# Redesigning a Minibinder for a Bacterial Repeat Protein

The target is a tetratricopeptide repeat protein from bacteria, possibly shown here as a single domain. Proteins of this family are built from stacked pairs of helices.

Target sequence: MTATSPGDAFARWLATLEGRYAAIEQTLAAPPAADRDRVKRDIIGLFKEADAALTELTEFKESIRRLVDRYKQWNAAGEEEPAAPEPGPTRRADHLGASTFIEKGWSYISLGDFGAATEALRRALELAPGSVQAESLLGWALMLQGQYDDAMAQLSQVLMKEPGNALARVNVGYICLTKGIFGEAIEHLSRAIRLDSDRKATLYAHYYLGLVYLQREMYDDAQSFFRKTLALGPNLVEAHFDLGRACWFGGDRAGAMQAWRQGHAQNRFSRWAKRCQEMLDVAASGGEVPRGLLS

The binder is an 84-residue minibinder. Its starting sequence is the first parent.

Starting binder: SKKEKVLKLIEKIKKEADSIDDEKLWNAMNALEQDAYLSDDESLDYEQVKEIYELVKKVKKNGGKGTELAIKATKLAIFLILLF

The two are predicted to dock like this:
């Protein structure tokens, strides 16, 4: 019985991926055909397979660290602590690991765990220093934690390397807004919209422009931007909350209450959904709706 | 449309997450919903969202927490959006 080495099996698997890559490349070299959706699906399928394998290998490599810990404990139990060298990072060998930590950082941002996001993204930067994507996401995670000076440091580096990075520009615009520098906020946010290169950046640019006009007490303009925001992302609860405030201060109490009901219904776990309910209670009791930028 | 099907399925997953009082899973699915709104039909993968739904039902039946599943769900959606 002939045994196949693990290196041979891996090489054959990789060759199948390379073959699929080459087939897609051939299709793209020809004029576009009617079945453009199939080409897109083929690219996605190829990427998913490669990423799944990378994820499994990365997780297995991480699990080997548990064996190292168990070895250290086992070896110490037999004698005094051995003089085992601390492994140094091998940055070039870990570039594939950096991609995984970037994705974890993005996932933690989506989960609202900005501390874990920061930790993952700093790890990504250790493995791939100067990664614009990691720097951008780190700046975003820091901003979401209210660490504006640290966020600006990261975002400035991103913008030096990529002046057209729409997400970084939106986040700088938001930081300007928090400092009351409305002219610069509008310039950054409007430029991000004109770039039209990142759909999430465009969503938040409209929302933050709504906040600029709300702070300037320009309630019709604020409503317009919040409605544009909700057309792009109907489940952005903070936009429902602030649309309600813009309506309220603009004299449309019924519109305000409808916006707050929609916000509460969209995300019951969000502090913004709780704030929407609080505004409904304030309106019913004759209390004051808060002004200013809320966090 | 495929977008409508994906959005309806995400709504089902959000209801399951709500029923087990799992805020992290609910927030992850809400973030996926935002990404689905922002995506075109070609970027959306109904079968992957369906796999997430089946895993959520399994977690609900067995009494586990959905945090690791929420991370997997956001990762799958991120691939579709980051590529296109």
């Amino acid at each position: 019985m002939t045994a196949t080495s693990p290196g041979d099996a891996f090489a054959r698997w990789l060759a199948t991926l390379e073959g699929r890559y080459a087939a897609i490349e051939q299709t793209l070299a020809a004029p576009p055909a009617a079945d453009r959706d199939r080409v897109k699906r083929d690219i996605i399928g190829l990427f998913k397979e490669a990423d799944a394998a990378l994820t499994e290998l990365t997780e297995f490599k991480e699990s080997i660290r548990r064996l190292v810990d168990r070895y250290k404990q086992w070896n110490a139990a037999g004698e005094e602590e051995p003089a085992a060298p601390e492994p140094g990072p091998t940055r070039r060998a870990d570039h594939l690991g950096a991609s995984t930590f970037i994705e974890k950082g993005w996932s933690y941002i989506s989960l609202g765990d900005f501390g874990a996001a920061t930790e993952a993204l700093r790890r990504a930067l250790e493995l791939a220093p100067g990664s614009v994507q990691a720097e951008s996401l780190l700046g975003w995670a820091l901003m979401l934690q209210g660490q504006y000076d640290d966020a600006m440091a990261q975002l400035s580096q991103v913008l030096m390397k990529e002046p057209g990075n729409a997400l970084a520009r939106v986040n700088v615009g938001y930081i300007c807004l928090t400092k009351g520098i409305f002219g610069e906020a509008i310039e950054h946010l409007s430029r991000a919209i004109r770039l039209d290169s990142d759909r999430k950046a465009t969503l938040y640019a409209h929302y933050y422009l709504g906040l600029v006009y709300l702070q300037r007490e320009m309630y019709d303009d604020a409503q317009s931007f919040f409605r544009k925001t909700l057309a792009l992302g109907p489940n952005l609860v903070e936009a429902h909350f602030d649309l309600g405030r813009a309506c309220w201060f603009g004299g449309d109490r019924a519109g305000a209450m409808q916006a707050w009901r929609q916000g509460h219904a969209q995300n019951r776990f969000s502090r913004w959904a709780k704030r929407c309910q609080e505004m409904l209670d304030v309106a019913a009791s004759g209390g004051e709706v808060p002004r200013g930028l809320l966090s | 449309s495929k977008k409508e099907k994906v959005l309806k399925l995400i709504e089902k997953i959000k209801k399951e997450a709500d029923s087990i009082d799992d805020e992290k899973l609910w927030n992850a699915m809400n973030a996926l919903e935002q990404d689905a709104y922002l995506s075109d039909d070609e970027s959306l993968d109904y079968e992957q969202v369906k796999e997430i739904y089946e895993l959520v039902k399994k977690v609900k039946k067995n009494g586990g927490k959905g945090t690791e599943l929420a991370i997997k769900a956001t990762k799958l959606a991120i691939f579709l959006i980051l590529l296109f």

The binder's helix 2 lies along the target's Arg199, Lys200 and Leu203 and the loop residues Pro234, Asn235 and Phe269. Its helix 4 covers a second patch that includes the target's Trp106 and Ser107. Near the target's basic residues, the binder places several acids.

Structures and outcomes alike, whether gain, loss or no change, are computed estimates rather than measurements.

## The loop after helix 2

Does D40G weaken the interaction between the binder and the target? In the parent, the binder's Asp40 forms a salt bridge with the target's Arg199.

Result: Yes, the interaction is predicted to weaken, so the parent stays. Gly40 has almost no contact with Arg199. Elsewhere, binder Lys75 now packs against the target's Ser107, and Leu82 against Trp106, but these gains don't make up the difference. Losing the charge pair is the likely reason.

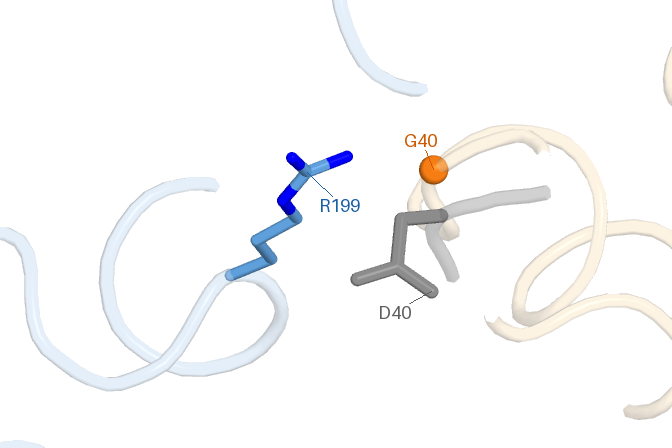
Close-up of D40G beside the target's Arg199, with the old side chain in gray, the new one in orange and the target in blue. Here and below, any dashes link polar atoms that lie close in one sampled model; some don't hold up in repeat predictions, and the text doesn't count them.

## Helix 2 at the target's loops

I need a binder at least as good as the parent. Does the N30E mutant clear that bar? The binder's Asn30 hydrogen-bonds to the target's Asn235 through both its backbone and its side chain.

Result: Yes, it is predicted to match the parent, but without a gain it isn't carried forward. Glu30 keeps the backbone bond, and its side chain now hydrogen-bonds to the target's Asn267. It also sits close to the target's Glu238, and that repulsion between like charges may cancel what the new bond offers.

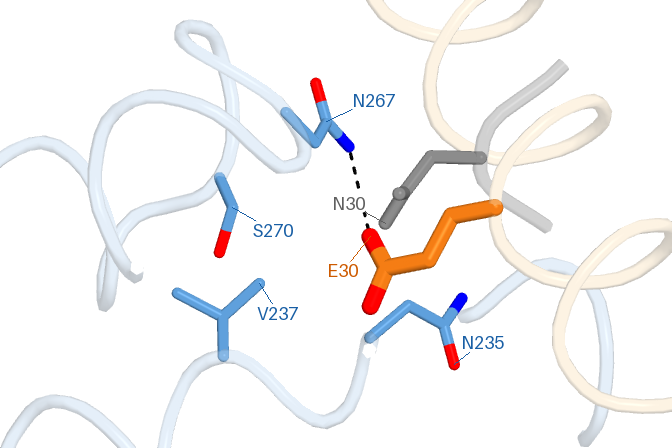
Close-up of N30E with the target's Asn235, Val237, Asn267 and Ser270.

If W26Y and N30H were made together, would binding suffer? The binder's Trp26 packs on the target's Gln266, Asn267 and Phe269, while Asn30 makes the two bonds to Asn235 described above.

Result: No, binding is predicted to improve, and this mutant becomes the parent. Tyr26 still packs on Asn267 and Phe269, and its side chain hydrogen-bonds to the backbone of Gln266. His30 keeps the backbone bond to Asn235, while its side chain bonds to the backbones of Asn235 and Gln266 and packs on both, as well as on Asn267. Rings that are also polar seem to suit these loops, though the pose shifts and the pair can't be split here.

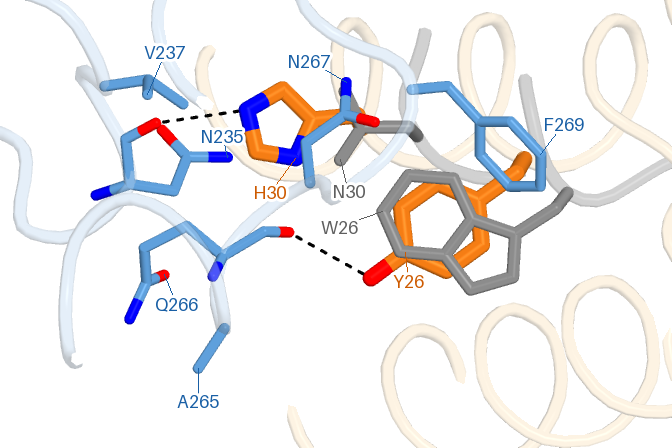
Close-up of W26Y and N30H with the target's Asn235, Val237, Ala265, Gln266, Asn267 and Phe269.

## The far side of helix 4

Briefly: K72I with A73H, and binding? Neither the binder's Lys72 nor its Ala73 has a steady contact with the target.

Result: No real effect is predicted, and the parent stays. Ile72 and His73 don't touch the target steadily either. The pose shifts somewhat, but side chains that don't reach the target probably have little direct say in binding.

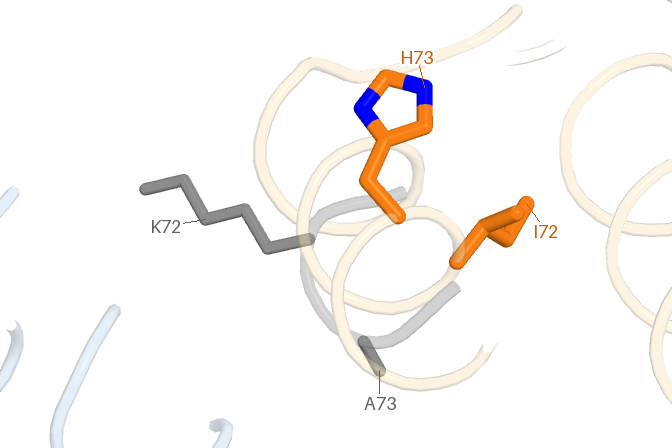
Close-up of K72I and A73H, with no target residue close enough to be drawn.

## Along helix 2

Does the double change E23Q and E33N weaken the interaction? The binder's Glu23 packs on the target's Phe269. Its Glu33 hydrogen-bonds to Asn235 and packs on it.

Result: Yes, by a large margin in the prediction, and the parent stays. The model gives no binding arrangement that can be trusted, so there are no new contacts to explain the drop, and nothing shows which change matters more.

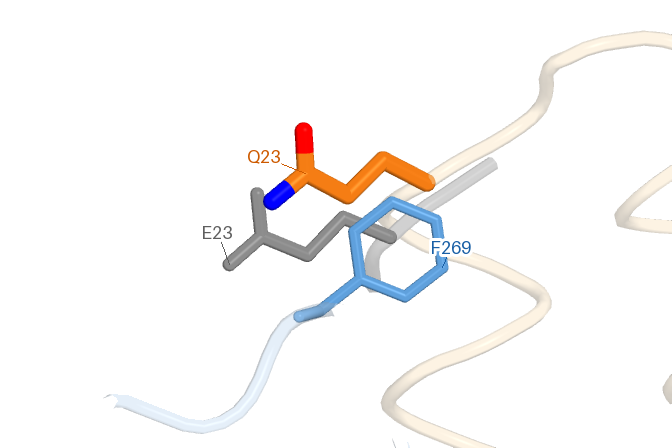
Close-up of E23Q at the target's Phe269.

I need a binder at least as good as the parent. Does H30N, which restores the original asparagine beside Tyr26, clear that bar? The binder's His30 bonds to and packs on the target's Asn235 and Gln266, and also packs on Asn267.

Result: No, it is predicted to fall far short, and His30 stays. Asn30 keeps only the backbone bond to Asn235. As a single change, this isolates the histidine's value beside Tyr26. The smaller side chain probably can't fill the same space.

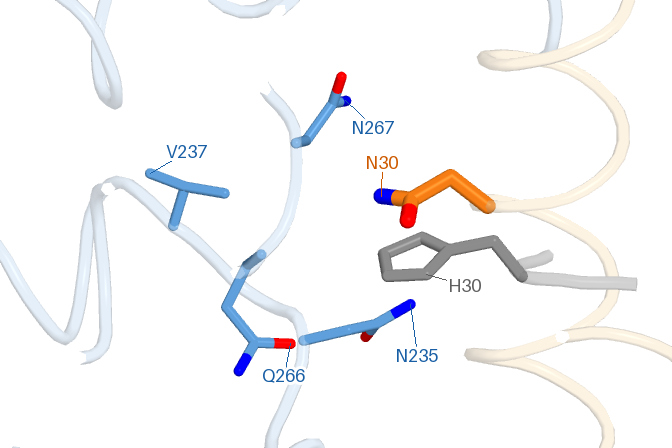
Close-up of H30N with the target's Asn235, Val237, Gln266 and Asn267.

If D21W and Y37N were made, would binding suffer? The binder's Asp21 forms a salt bridge with the target's Arg268, and Tyr37 packs on Pro234 and Asn235.

Result: Yes, binding is predicted to suffer, so the parent is kept. Trp21 packs on Arg268 and Phe269 but gives up the charge pair. Asn37 touches only Pro234. Asp40 regains its salt bridge with Arg199, yet the total still falls. A lost charge and a lost aromatic ring could each contribute, and this mutant can't separate them.

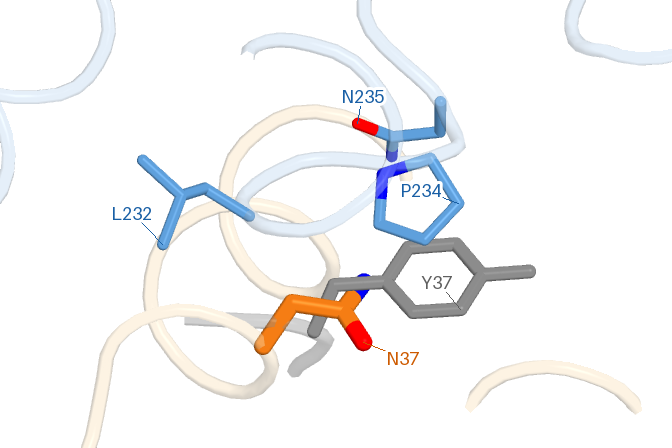
Close-up of Y37N with the target's Leu232, Pro234 and Asn235.

## Helix 4 at Trp106

Briefly: L82R and binding? The binder's Leu82 makes only marginal contact with the target's Ser107.

Result: Improvement is predicted, and Arg82 joins the parent. The new side chain packs on the target's Trp106 and Lys200. The pose also shifts, bringing binder Lys75 onto Leu111 and Phe79 onto Glu103. The longer arginine probably helps by reaching surface that leucine didn't.

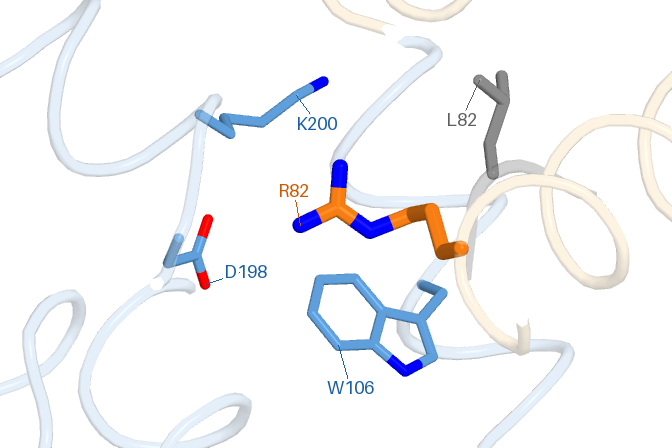
Close-up of L82R with the target's Trp106, Asp198 and Lys200.

## Both helices again

Does E33N with L38I weaken the interaction? Glu33 has its bond and packing at the target's Asn235. The binder's Leu38 packs on Arg199, Lys200, Leu203 and Leu232, and its backbone bonds to Arg199.

Result: Yes, the predicted loss is large, and the parent stays. Asn33 hardly meets Asn235. Ile38 keeps its contacts with Arg199 and Lys200 but loses both leucines, and binder Ala31 comes away from Ser110. The shorter Asn33 and the lost apolar packing are both plausible causes.

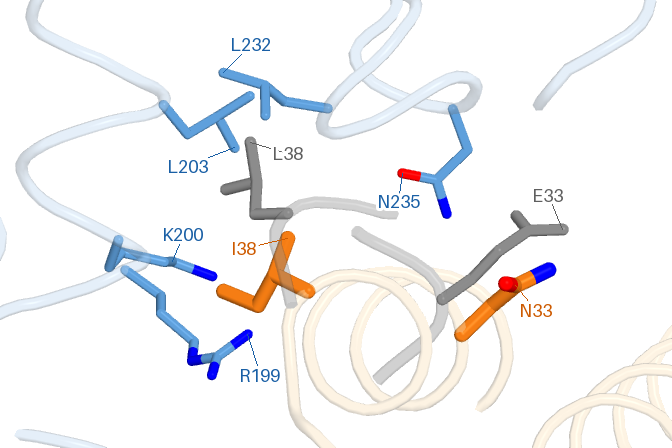
Close-up of E33N and L38I with the target's Arg199, Lys200, Leu203, Leu232 and Asn235.

I need a binder at least as good as the parent. Does E33D with L76M clear that bar? Glu33 holds the target's Asn235 as before, and the binder's Leu76 packs on Phe47.

Result: No, it is predicted to fall short, and the parent stays. Asp33 keeps the hydrogen bond but not the packing, perhaps because it is shorter. Met76 loses Phe47. Binder Gln34 also trades Lys200 and Leu203 for Asn235, so the blame can't be assigned to one change.

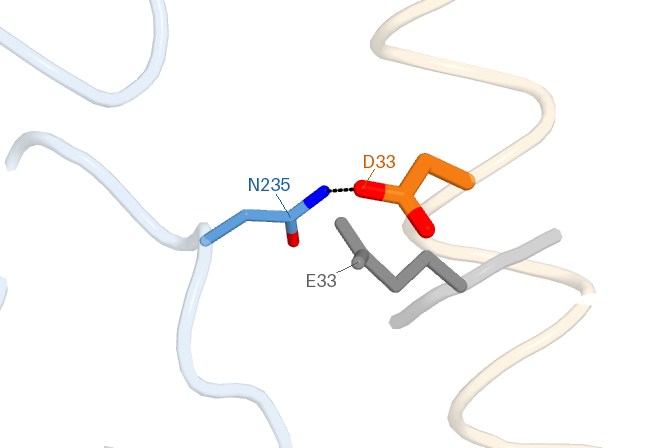
Close-up of E33D at the target's Asn235.

If H30D and K75R were made, would binding suffer? His30 has its wide set of loop contacts, and the binder's Lys75 packs on the target's Ser107 and Leu111.

Result: Yes, binding is predicted to suffer, and the parent stays. Asp30 bonds to Asn235 through backbone and side chain but loses Gln266 and Asn267. Arg75 packs just as Lys75 did. The contacts therefore point towards position 30, without proving it.

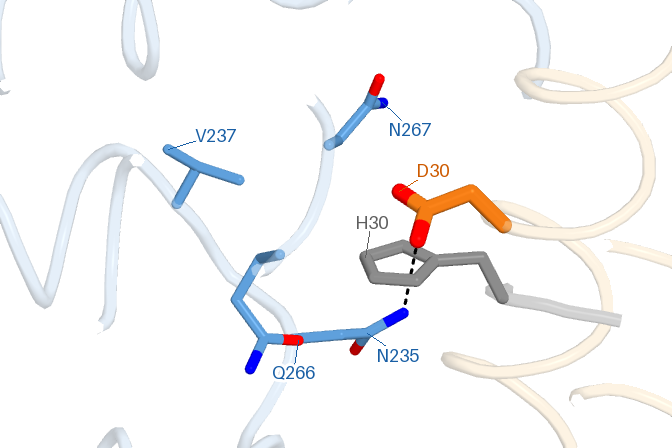
Close-up of H30D with the target's Asn235, Val237, Gln266 and Asn267.

Briefly: E33P and binding? The residue replaced is again Glu33, with its bond to and packing on the target's Asn235.

Result: Severe impairment is predicted, and the parent stays. No reliable pose emerges, so new contacts can't be read. Proline generally disrupts the middle of a helix, which is the likely trouble here.

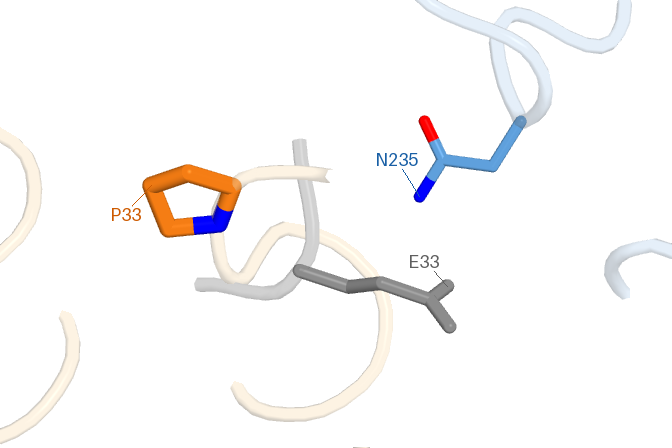
Close-up of E33P at the target's Asn235.

Does E33Q with K75L weaken the interaction? Glu33 and Lys75 start from the contacts already described, with Asn235 and with Ser107 and Leu111.

Result: No, the interaction is predicted to tighten, and this mutant becomes the parent. Gln33 keeps both the hydrogen bond and the packing. Leu75 packs on the same two residues as Lys75, and binder Lys24 now packs on Leu111 too. An uncharged side chain may suit each spot, but the two changes aren't separated.

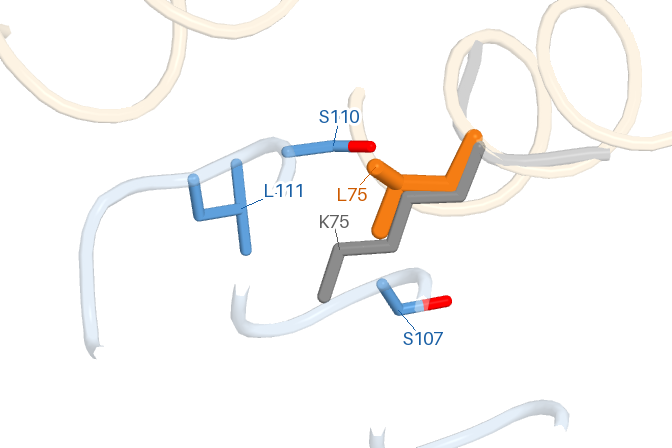
Close-up of K75L with the target's Ser107, Ser110 and Leu111.

## The Arg268 corner

I need a binder at least as good as the parent. Does D18G clear that bar? The binder's Asp18 bonds to the target's Arg268 through its backbone and forms a salt bridge with it.

Result: Yes, it is predicted to match the parent, though with no gain the parent stays. Gly18 keeps the backbone bond and loses the salt bridge, and binder Leu83 leaves Val68. Asp21 also pairs with Arg268, which may soften the loss.

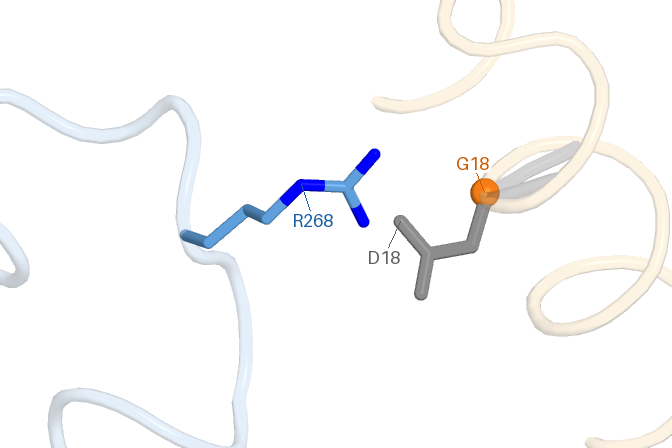
Close-up of D18G at the target's Arg268.

## The resulting design

The best design is the parent that carries W26Y, N30H, L82R, E33Q and K75L. It is predicted to bind far better than the starting binder. In its modelled complex, Arg82 also forms a salt bridge with the target's Asp198.

Final binder: SKKEKVLKLIEKIKKEADSIDDEKLYNAMHALQQDAYLSDDESLDYEQVKEIYELVKKVKKNGGKGTELAIKATLLAIFLIRLF

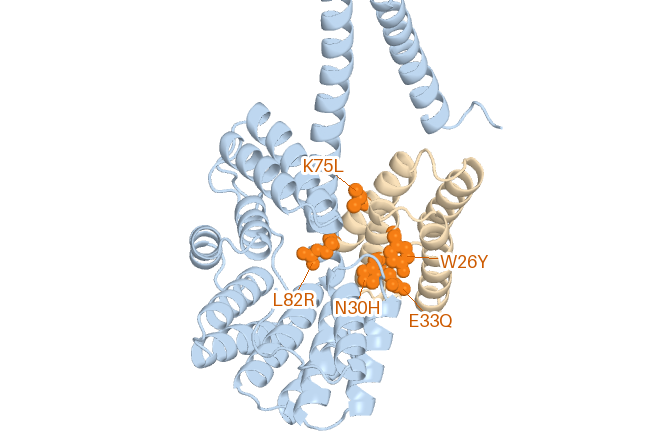
The whole final complex, with the target in pale blue, the binder in pale orange and the side chains that differ from the start as orange spheres.

## What this target wants from a binder

The predictions favor a helix 2 that grips the target's 234–235 and 266–269 loops. Position 30 wants histidine: asparagine alone is far worse beside Tyr26, and aspartate fares worse in a pair. Position 33 wants a side chain long enough to both bond to and pack on Asn235. Glutamine serves well, asparagine and aspartate appear only in losing pairs, and proline should be avoided. Tyr26 arrives together with His30, so its own share is unknown.

Leu38 and Tyr37 are best kept for their packing, though each was tested only alongside another change. Near the target's basic residues, acids are sensible but not equally vital: Asp18 can be lost at little predicted cost, Asp21 was tested only in a pair, and Asp40 mattered in the starting design.

On helix 4, arginine at 82 suits the patch around Trp106 and Asp198, and leucine at 75 looks suitable beside Leu111. Positions 72 and 73 seem free to vary.